Interviewer: How does a binder hold on to a surface that mixes bulky aromatic rings with acidic and basic side chains? That is the problem posed by this site on a bacterial UBP-type domain-containing protein, and our binder is a nanobody.

The target sequence is: MATECKHIEQAGNPEPRTNGCEECLKMGAQWVHLRRCLECGHVGCCDSSPNKHATKHFHQTKHPVVQSFEPGETWVWCFEDRIFMEDRPEQGDSARI

The starting nanobody is: QVQLQQSGGGLVQAGGSLRLSCAASGRILRYFAMGWFRQAPGKEREFVGGINRLGDTTTYADSVRGRFTISRDDAKATVYLQMNSLKPEDTAVYYCATGLDKYVNTDEDTYYIWGQGTQVTVSS

Computed backbone of the complex, before any changes:
């Protein structure tokens, strides 16, 4: 699969660190939709949410790629290159089996 | 790659109508709401209106409410801005954009994917 973004090609598939927006859970806030950081597994809320923790996480860490953490969605976004992809290159998923 | 390809602008006399198109590559419209912005010469870019992912809710700036209508055609992966009763002050470059979310936001800083822009010129 050819992409124009090396960050997406090289992104991992870390387990999500929380089952909700990590920061919102700690502070008792609500979110609308969730994103999973493909570098560290941080789960943060989207820009329609009051706190926008996924975007803040990018600014704080420079981890460039998120994947939707909503049921049935597989799309990824690279903040650095501003590239959306519906699917990403296969990661070593078969090694888990 | 992901693109929003715009068309439909041009020159029109005051009181006239234009329809702008924003064709999305990939399945952008499957996932996301779409917004329209405009920028007149020497002015800040401003929100014009938007349509949520489902297409059942539209939002408009006060300056265009009642004159502009946004619709989507999912089969053509295209969002439209119908502009009626055009005024010289509607002259601007118009942009479609998406913020990677299902809901319209009026804050342009939440929009990451932008069309190339379409000039609309309304003569008196």
């Amino acid at each position: 699969m050819a992409t124009e973004c090396k960050h997406i090609e090289q992104a991992g598939n870390p387990e999500p660190r929380t089952n909700g927006c990590e920061e919102c859970l700690k502070m008792g806030a609500q979110w609308v939709h969730l994103r999973r950081c493909l570098e560290c597994g941080h789960v943060g809320c989207c820009d329609s949410s009051p706190n926008k923790h996924a975007t803040k996480h990018f600014h704080q860490t420079k981890h460039p790629v998120v994947q939707s953490f909503e049921p049935g969605e597989t799309w990824v976004w690279c903040f650095e290159d501003r590239i959306f992809m519906e699917d990403r290159p296969e990661q070593g998923d078969s090694a888990r089996i | 790659q992901v693109q929003l390809q715009q068309s439909g602008g041009g020159l029109v006399q005051a009181g006239g109508s234009l329809r702008l198109s924003c064709a999305a590559s990939g399945r952008i419209l499957r996932y996301f709401a779409m917004g329209w912005f405009r920028q007149a010469p020497g002015k800040e870019r401003e929100f014009v209106g938007g349509i949520n992912r489902l297409g059942d809710t539209t939002t408009y700036a006060d300056s265009v409410r009642g004159r502009f209508t946004i619709s989507r055609d999912d089969a053509k992966a295209t969002v439209y801005l119908q502009m009626n009763s055009l005024k010289p002050e509607d002259t601007a470059v118009y942009y479609c954009a998406t913020g990677l979310d299902k809901y319209v936001n009026t804050d342009e800083d939440t929009y990451y994917i932008w069309g190339q822009g379409t000039q609309v010129t309304v003569s008196s």

Designer: It has to cover the rings while giving nearby charges suitable partners. Here the CDR1 loop lies against the target's Trp75, Phe84 and Glu86, while CDR3 reaches from His33 and Arg35 to Asp47 and Trp77. Numbering is sequential along each chain, without an antibody scheme. All structures and binding effects here are computed, and only experiments could confirm them. Each mutant is compared with the template, the best nanobody so far.

Interviewer: Take Tyr31 to His, in CDR1. The tyrosine touches the target's Glu73, Trp75 and Phe84, and hydrogen-bonds to Glu86.

Designer: Predicted binding is about the same, so the template stays. Histidine keeps those contacts except Glu73, although the nanobody's Arg27 loses its salt bridge to Glu86. A smaller polar ring seems able to do much the same job.

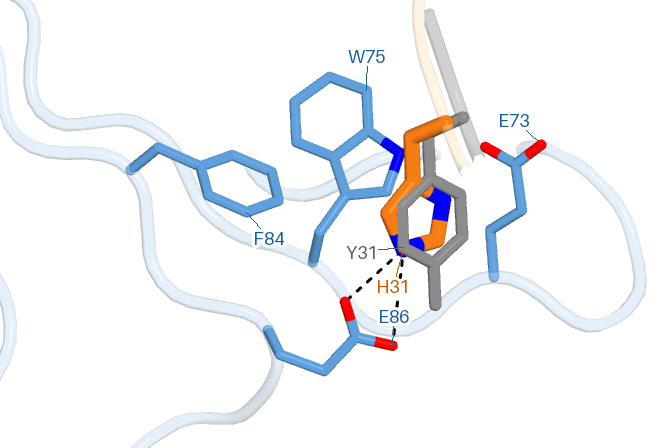
Tyr31 to His near target Glu73, Trp75, Phe84 and Glu86, with the old side chain gray, the new one orange and target residues blue. In every panel, a dashed line is a polar contact in that particular model; the discussion ignores those that don't recur across predictions.

Interviewer: What about Phe32 to Tyr with Asp101 to Ser? Phe32 rests on the target's Trp75 and Phe84, while Asp101, in CDR3, touches Cys46 and hydrogen-bonds to Ser48.

Designer: This mutant is far less likely to bind, by the model, and has no reliable placement on the target. A hydroxyl added among the rings could be costly, as could the lost carboxylate, but the pair cannot be separated.

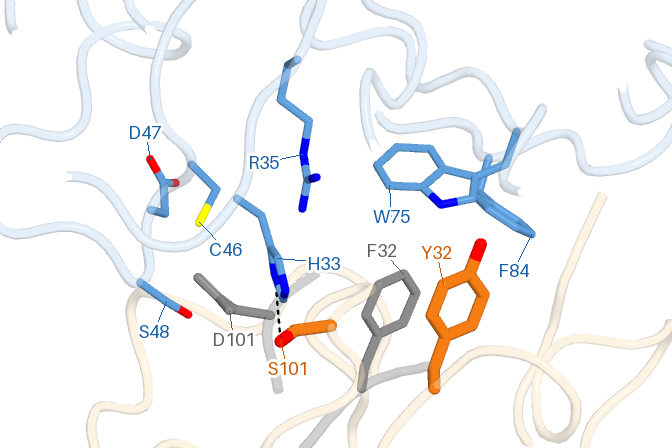
Phe32 to Tyr and Asp101 to Ser, with target His33, Arg35, Cys46, Asp47, Ser48, Trp75 and Phe84.

Interviewer: In CDR3, Lys102 lies against the target's His33 and forms a salt bridge with Glu73. Suppose we change Lys102 to Arg.

Designer: That is predicted to boost binding, and it joins the template. The partners are unchanged. Arginine's flat guanidinium group may simply fit them better, offering a broad face to a ring and several hydrogen-bond donors to a carboxylate.

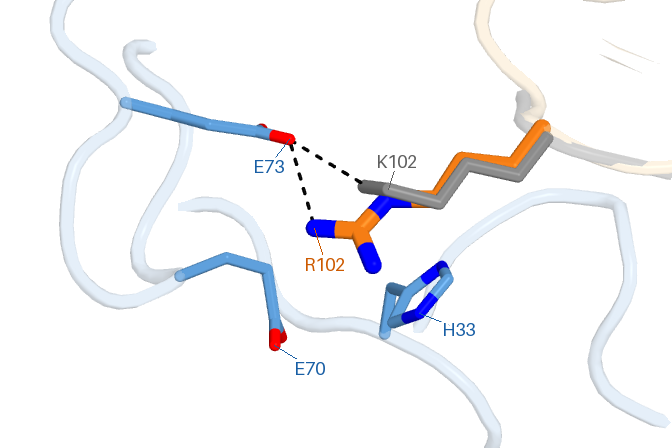
Lys102 to Arg beside target His33, Glu70 and Glu73.

Interviewer: And Asp101 to Glu? In this template, the aspartate pairs with the target's Arg35 and touches Ser48.

Designer: The predicted effect is positive, so Glu101 is kept. It preserves the salt bridge, contacts Cys46 and Asp47, and hydrogen-bonds to Ser48 and the backbone of Asp47. The extra methylene probably gives it the reach for these bonds, which seem to outweigh sitting near Asp47's negative charge.

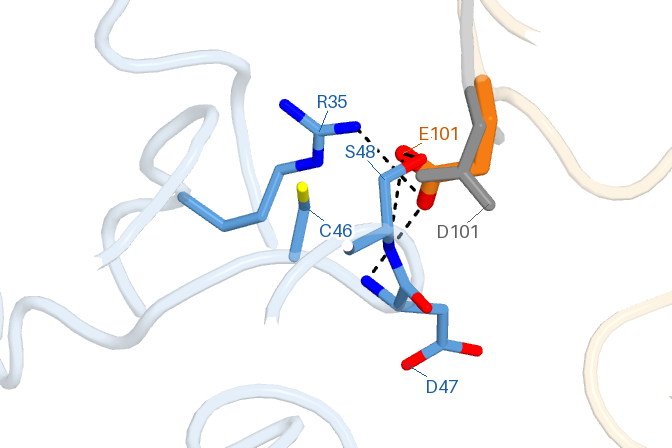
Asp101 to Glu among target Arg35, Cys46, Asp47 and Ser48.

Interviewer: Back in CDR1, consider Ile28 to Thr with Phe32 to Ile. Both original residues contact the target's Phe84, and Phe32 also meets Trp75.

Designer: The pair is predicted to bind far worse. Thr28 touches Glu86 instead, and Ile32 has no stable partner. Elsewhere, the nanobody's Gln1 meets target Ile83, and its Leu100 meets Trp75 and Phe84. Those additions apparently cannot replace CDR1's cover over the aromatic patch.

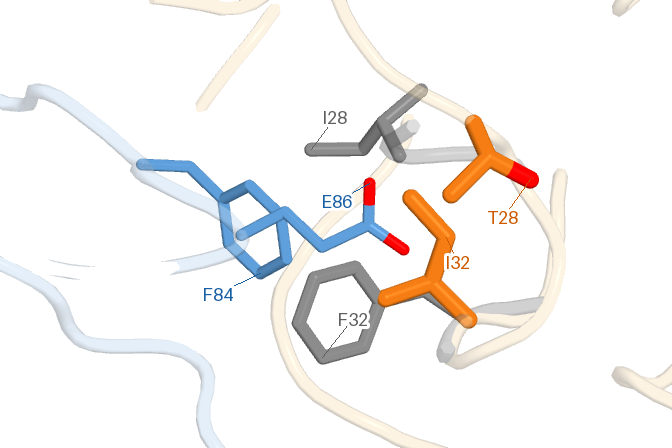
Ile28 to Thr and Phe32 to Ile near target Phe84 and Glu86, with the old binder laid onto the new pose.

Interviewer: What happens with Arg27 to Lys and Arg102 to Leu? Arg27 forms a salt bridge with the target's Glu86, and Arg102 forms one with Glu73 while touching His33.

Designer: Together they are predicted to diminish binding sharply. Lys27 still touches Glu86 and Leu102 still touches His33, but both salt bridges disappear, and the nanobody's Glu101 gains only some packing against Ser48. Lost charge pairing is a plausible cause, though the two bridges need not matter equally.

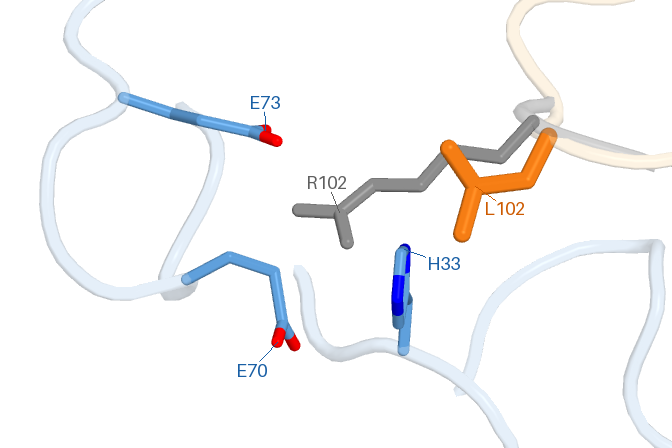
Arg102 to Leu beside target His33, Glu70 and Glu73.

Interviewer: How about Tyr31 to Arg? The tyrosine now lies against the target's Trp75 and Phe84 and hydrogen-bonds to Glu86.

Designer: The mutant is less likely to bind, by the model. Arginine makes a salt bridge with Glu86 but leaves both aromatic residues. Since histidine kept those contacts and held level, ring packing appears more valuable here than an added charge pair.

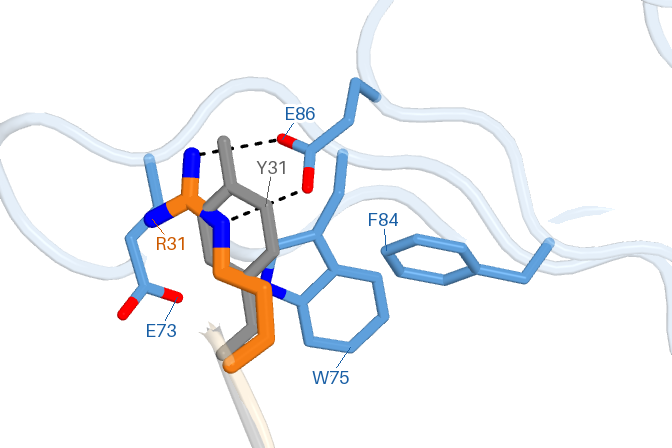
Tyr31 to Arg near target Glu73, Trp75, Phe84 and Glu86.

Interviewer: Now Glu101 to Lys with Asn105 to Asp. Glu101 links the target's Arg35 to the loop around Asp47, and Asn105 only grazes Asp47.

Designer: The predicted effect is strongly negative, and the complex has no dependable arrangement. In the template's geometry, lysine would face Arg35 and aspartate would approach Asp47. Either pairing of like charges could be responsible.

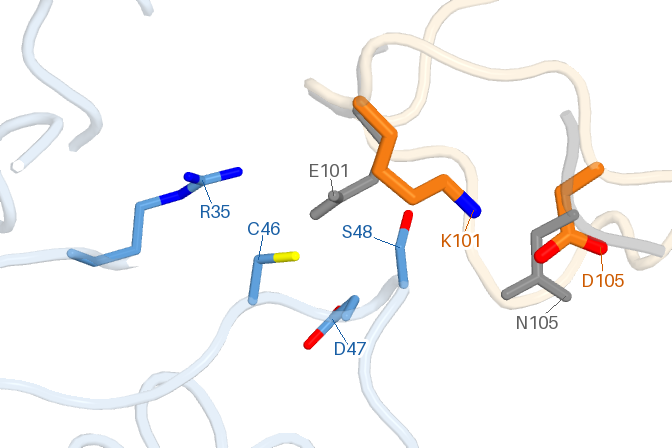
Glu101 to Lys and Asn105 to Asp, with target Arg35, Cys46, Asp47 and Ser48.

Interviewer: What of Thr57 to Ile with Arg102 to Lys? Thr57, in CDR2, makes no lasting contact, while Arg102 engages the target's His33 and Glu73.

Designer: This one is predicted to bind worse. Ile57 stays off the target and Lys102 keeps the same partners, so the contacts alone do not explain it. It agrees with the earlier single mutation favoring arginine at 102, though Ile57 may contribute.

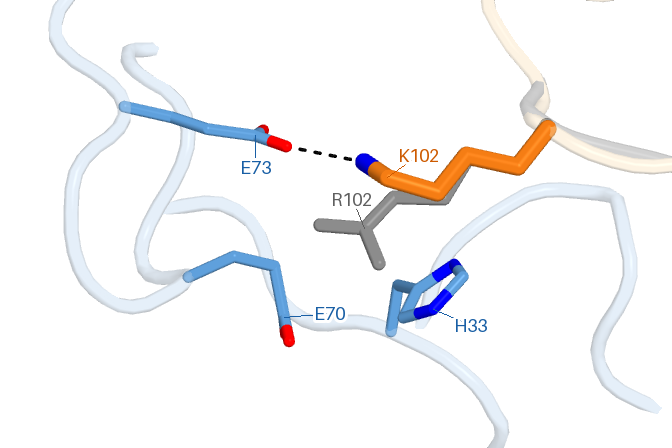
Arg102 to Lys beside target His33, Glu70 and Glu73.

Interviewer: Consider Asn105 to Leu with Asp109 to Glu, both in CDR3. Asn105 just brushes the target's Asp47, and Asp109 has no consistent partner.

Designer: By the model, this mutant is more likely to bind, and both mutations enter the template. Leu105 settles against Asp47 and Ser48, while Glu109 remains out of contact. Leucine may add close packing along that loop without adding charge, but neither mutation is tested alone.

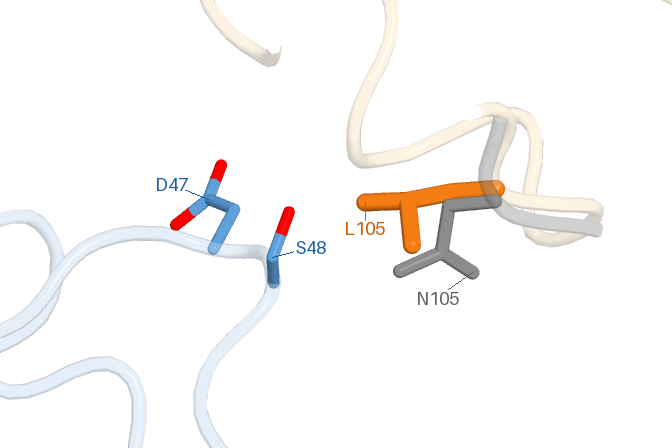
Asn105 to Leu beside target Asp47 and Ser48.

Interviewer: And Glu101 to Asn with Arg102 to Tyr? These neighbors hold the salt bridges to the target's Arg35 and Glu73, respectively.

Designer: They are predicted to diminish binding greatly, with no trustworthy docking left to inspect. Both replacements can hydrogen-bond, but neither is charged. That suggests polarity alone cannot stand in for this pair of opposite charges.

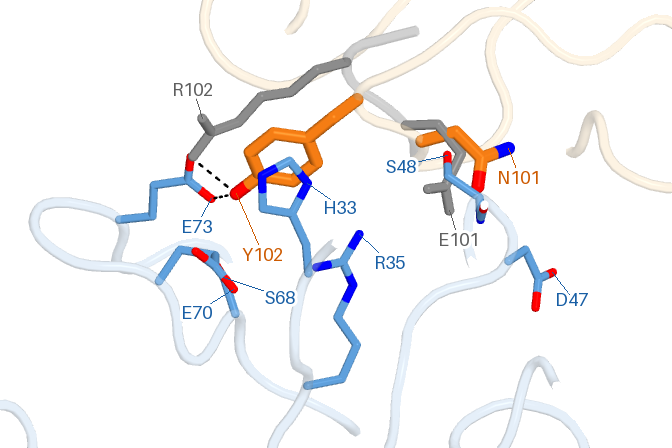
Glu101 to Asn and Arg102 to Tyr, with target His33, Arg35, Asp47, Ser48, Ser68, Glu70 and Glu73.

Interviewer: What about Leu100 to Gly? This CDR3 leucine touches the target's Trp75 and Trp77, and its backbone hydrogen-bonds to Arg35.

Designer: The mutant is predicted to bind much worse, and its position on the target becomes uncertain. Glycine could still offer the backbone bond, but it has no side chain to cover the tryptophans. Its flexibility may also loosen the loop.

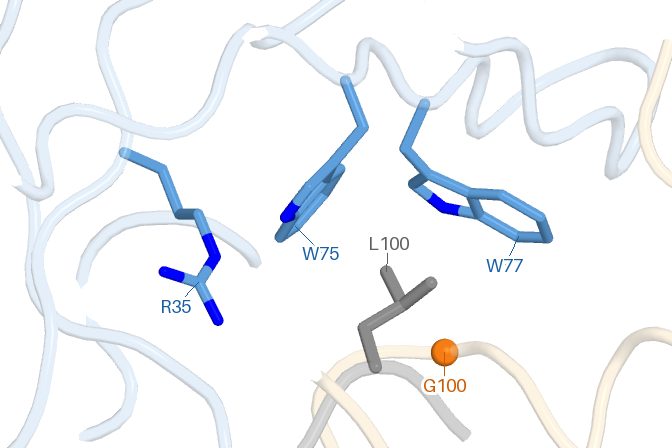
Leu100 to Gly near target Arg35, Trp75 and Trp77.

Interviewer: Take Tyr103 to Asn with Thr110 to Lys. Tyr103 leans on the target's Val32 and His33, and Thr110 on Asp47.

Designer: Here the predicted effect is large and negative. Asn103 loses hold of the target. Lys110 still touches Asp47 but comes up against the target's positive Lys52, and the nanobody's Leu105 loses its contacts with Asp47 and Ser48. Lost packing and repulsion may both play a part.

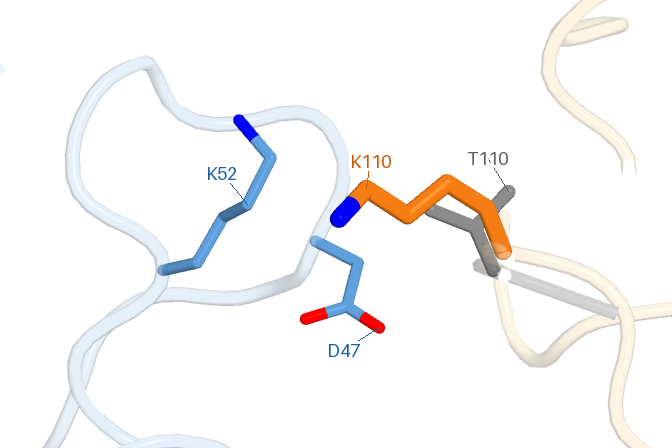
Thr110 to Lys beside target Asp47 and Lys52.

Interviewer: How do Arg27 to Pro and Arg53 to Ser fare? Arg27 has its salt bridge with the target's Glu86, while Arg53, in CDR2, has no regular contact.

Designer: The mutant is predicted to bind better and becomes the template. Pro27 touches Glu86 without a salt bridge, and Ser53 stays clear of the target, so the contacts do not account for the gain. Proline might stiffen CDR1, but either mutation could be responsible. The bridge from position 27 appears dispensable, which points toward Leu102 as the likelier problem in the earlier pair with Lys27.

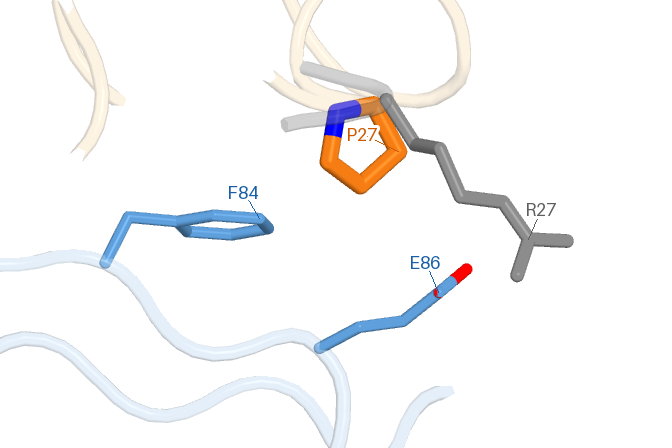
Arg27 to Pro near target Phe84 and Glu86.

Interviewer: Suppose we combine Phe32 to Leu and Leu100 to Tyr. Both original residues touch the target's Trp75, with Phe32 also on Phe84 and Leu100 on Trp77.

Designer: That combination is much less likely to bind, by the model, which finds no convincing way to seat it. Moving the ring from one position to the other keeps plenty of nonpolar surface, so shape probably matters at one or both.

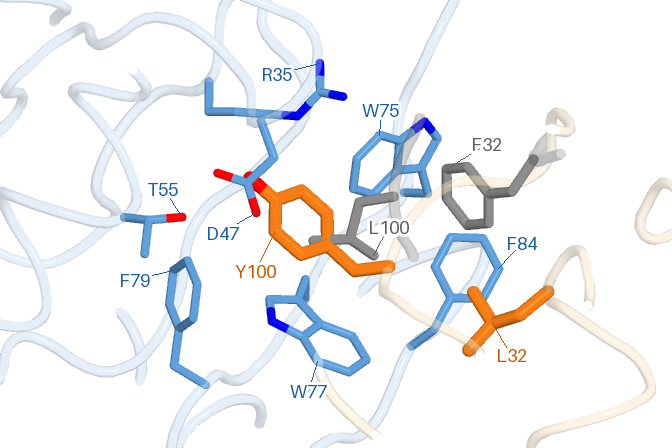
Phe32 to Leu and Leu100 to Tyr, with target Arg35, Asp47, Thr55, Trp75, Trp77, Phe79 and Phe84.

Interviewer: What about Tyr103 to Phe with Tyr112 to Lys? Tyr103 touches the target's Val32 and His33. Tyr112 hydrogen-bonds to Asp47 and Thr55, rests against Trp77 and Phe79, and bonds to Arg82 through the backbone.

Designer: The predicted effect is roughly neutral, and the template stands. Phe103 retains only Val32. Lys112 keeps Trp77 and the backbone bond, loses Thr55 and Phe79, and forms a salt bridge with Asp47. The nanobody's Tyr31 also slips off Phe84. The new charge pair may offset those losses.

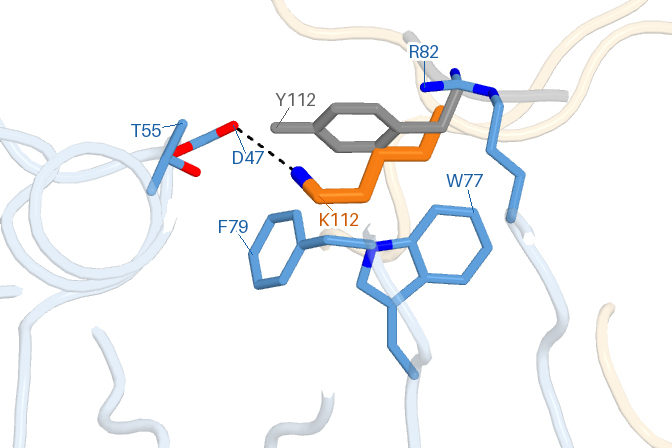
Tyr112 to Lys among target Asp47, Thr55, Trp77, Phe79 and Arg82.

Interviewer: And Leu100 to Gly in the template carrying Pro27 and Ser53? The leucine still spans the target's Trp75 and Trp77, with its backbone bonded to Arg35.

Designer: It is again predicted to diminish binding severely, leaving no well-defined complex. Seeing this in both backgrounds strengthens the inference that leucine anchors CDR3 on the tryptophans.

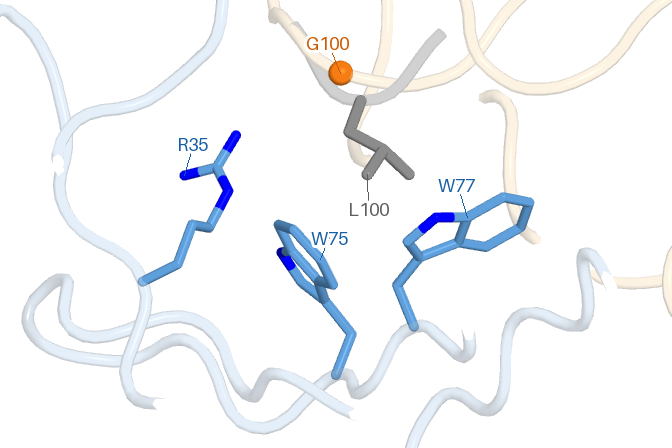
Leu100 to Gly with target Arg35, Trp75 and Trp77.

Interviewer: Which design comes out best overall?

Designer: The template carrying Pro27, Ser53, Glu101, Arg102, Leu105 and Glu109. It is predicted to bind far better than the starting nanobody, with a confidently modelled interface.

Its sequence is: QVQLQQSGGGLVQAGGSLRLSCAASGPILRYFAMGWFRQAPGKEREFVGGINSLGDTTTYADSVRGRFTISRDDAKATVYLQMNSLKPEDTAVYYCATGLERYVLTDEETYYIWGQGTQVTVSS

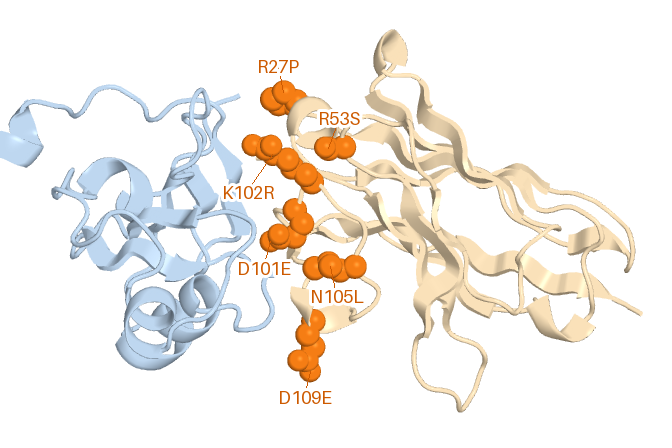
The whole final complex, with the target pale blue, the nanobody pale orange and side chains that differ from the start as orange spheres.

Interviewer: So what does this target want from a binder?

Designer: The predictions favor well-fitted nonpolar cover over the target's Trp75, Trp77 and Phe84, supplied by the nanobody's Ile28, Phe32 and Leu100, with a ring at 31 that also hydrogen-bonds to Glu86. They favor glutamate at 101, reaching the target's Arg35 and the Asp47 loop, and arginine at 102, facing His33 and Glu73. With less certainty, they support an aromatic residue at 103, leucine at 105, and a side chain at 112 that can bond to Asp47 while touching Trp77.

They argue against stripping the side chain from 100 or trading the ring at 31 for a charge. Paired mutations also caution against replacing Phe32, removing or reversing the charges at 101 and 102, and placing a positive charge at 110, beside the target's Lys52.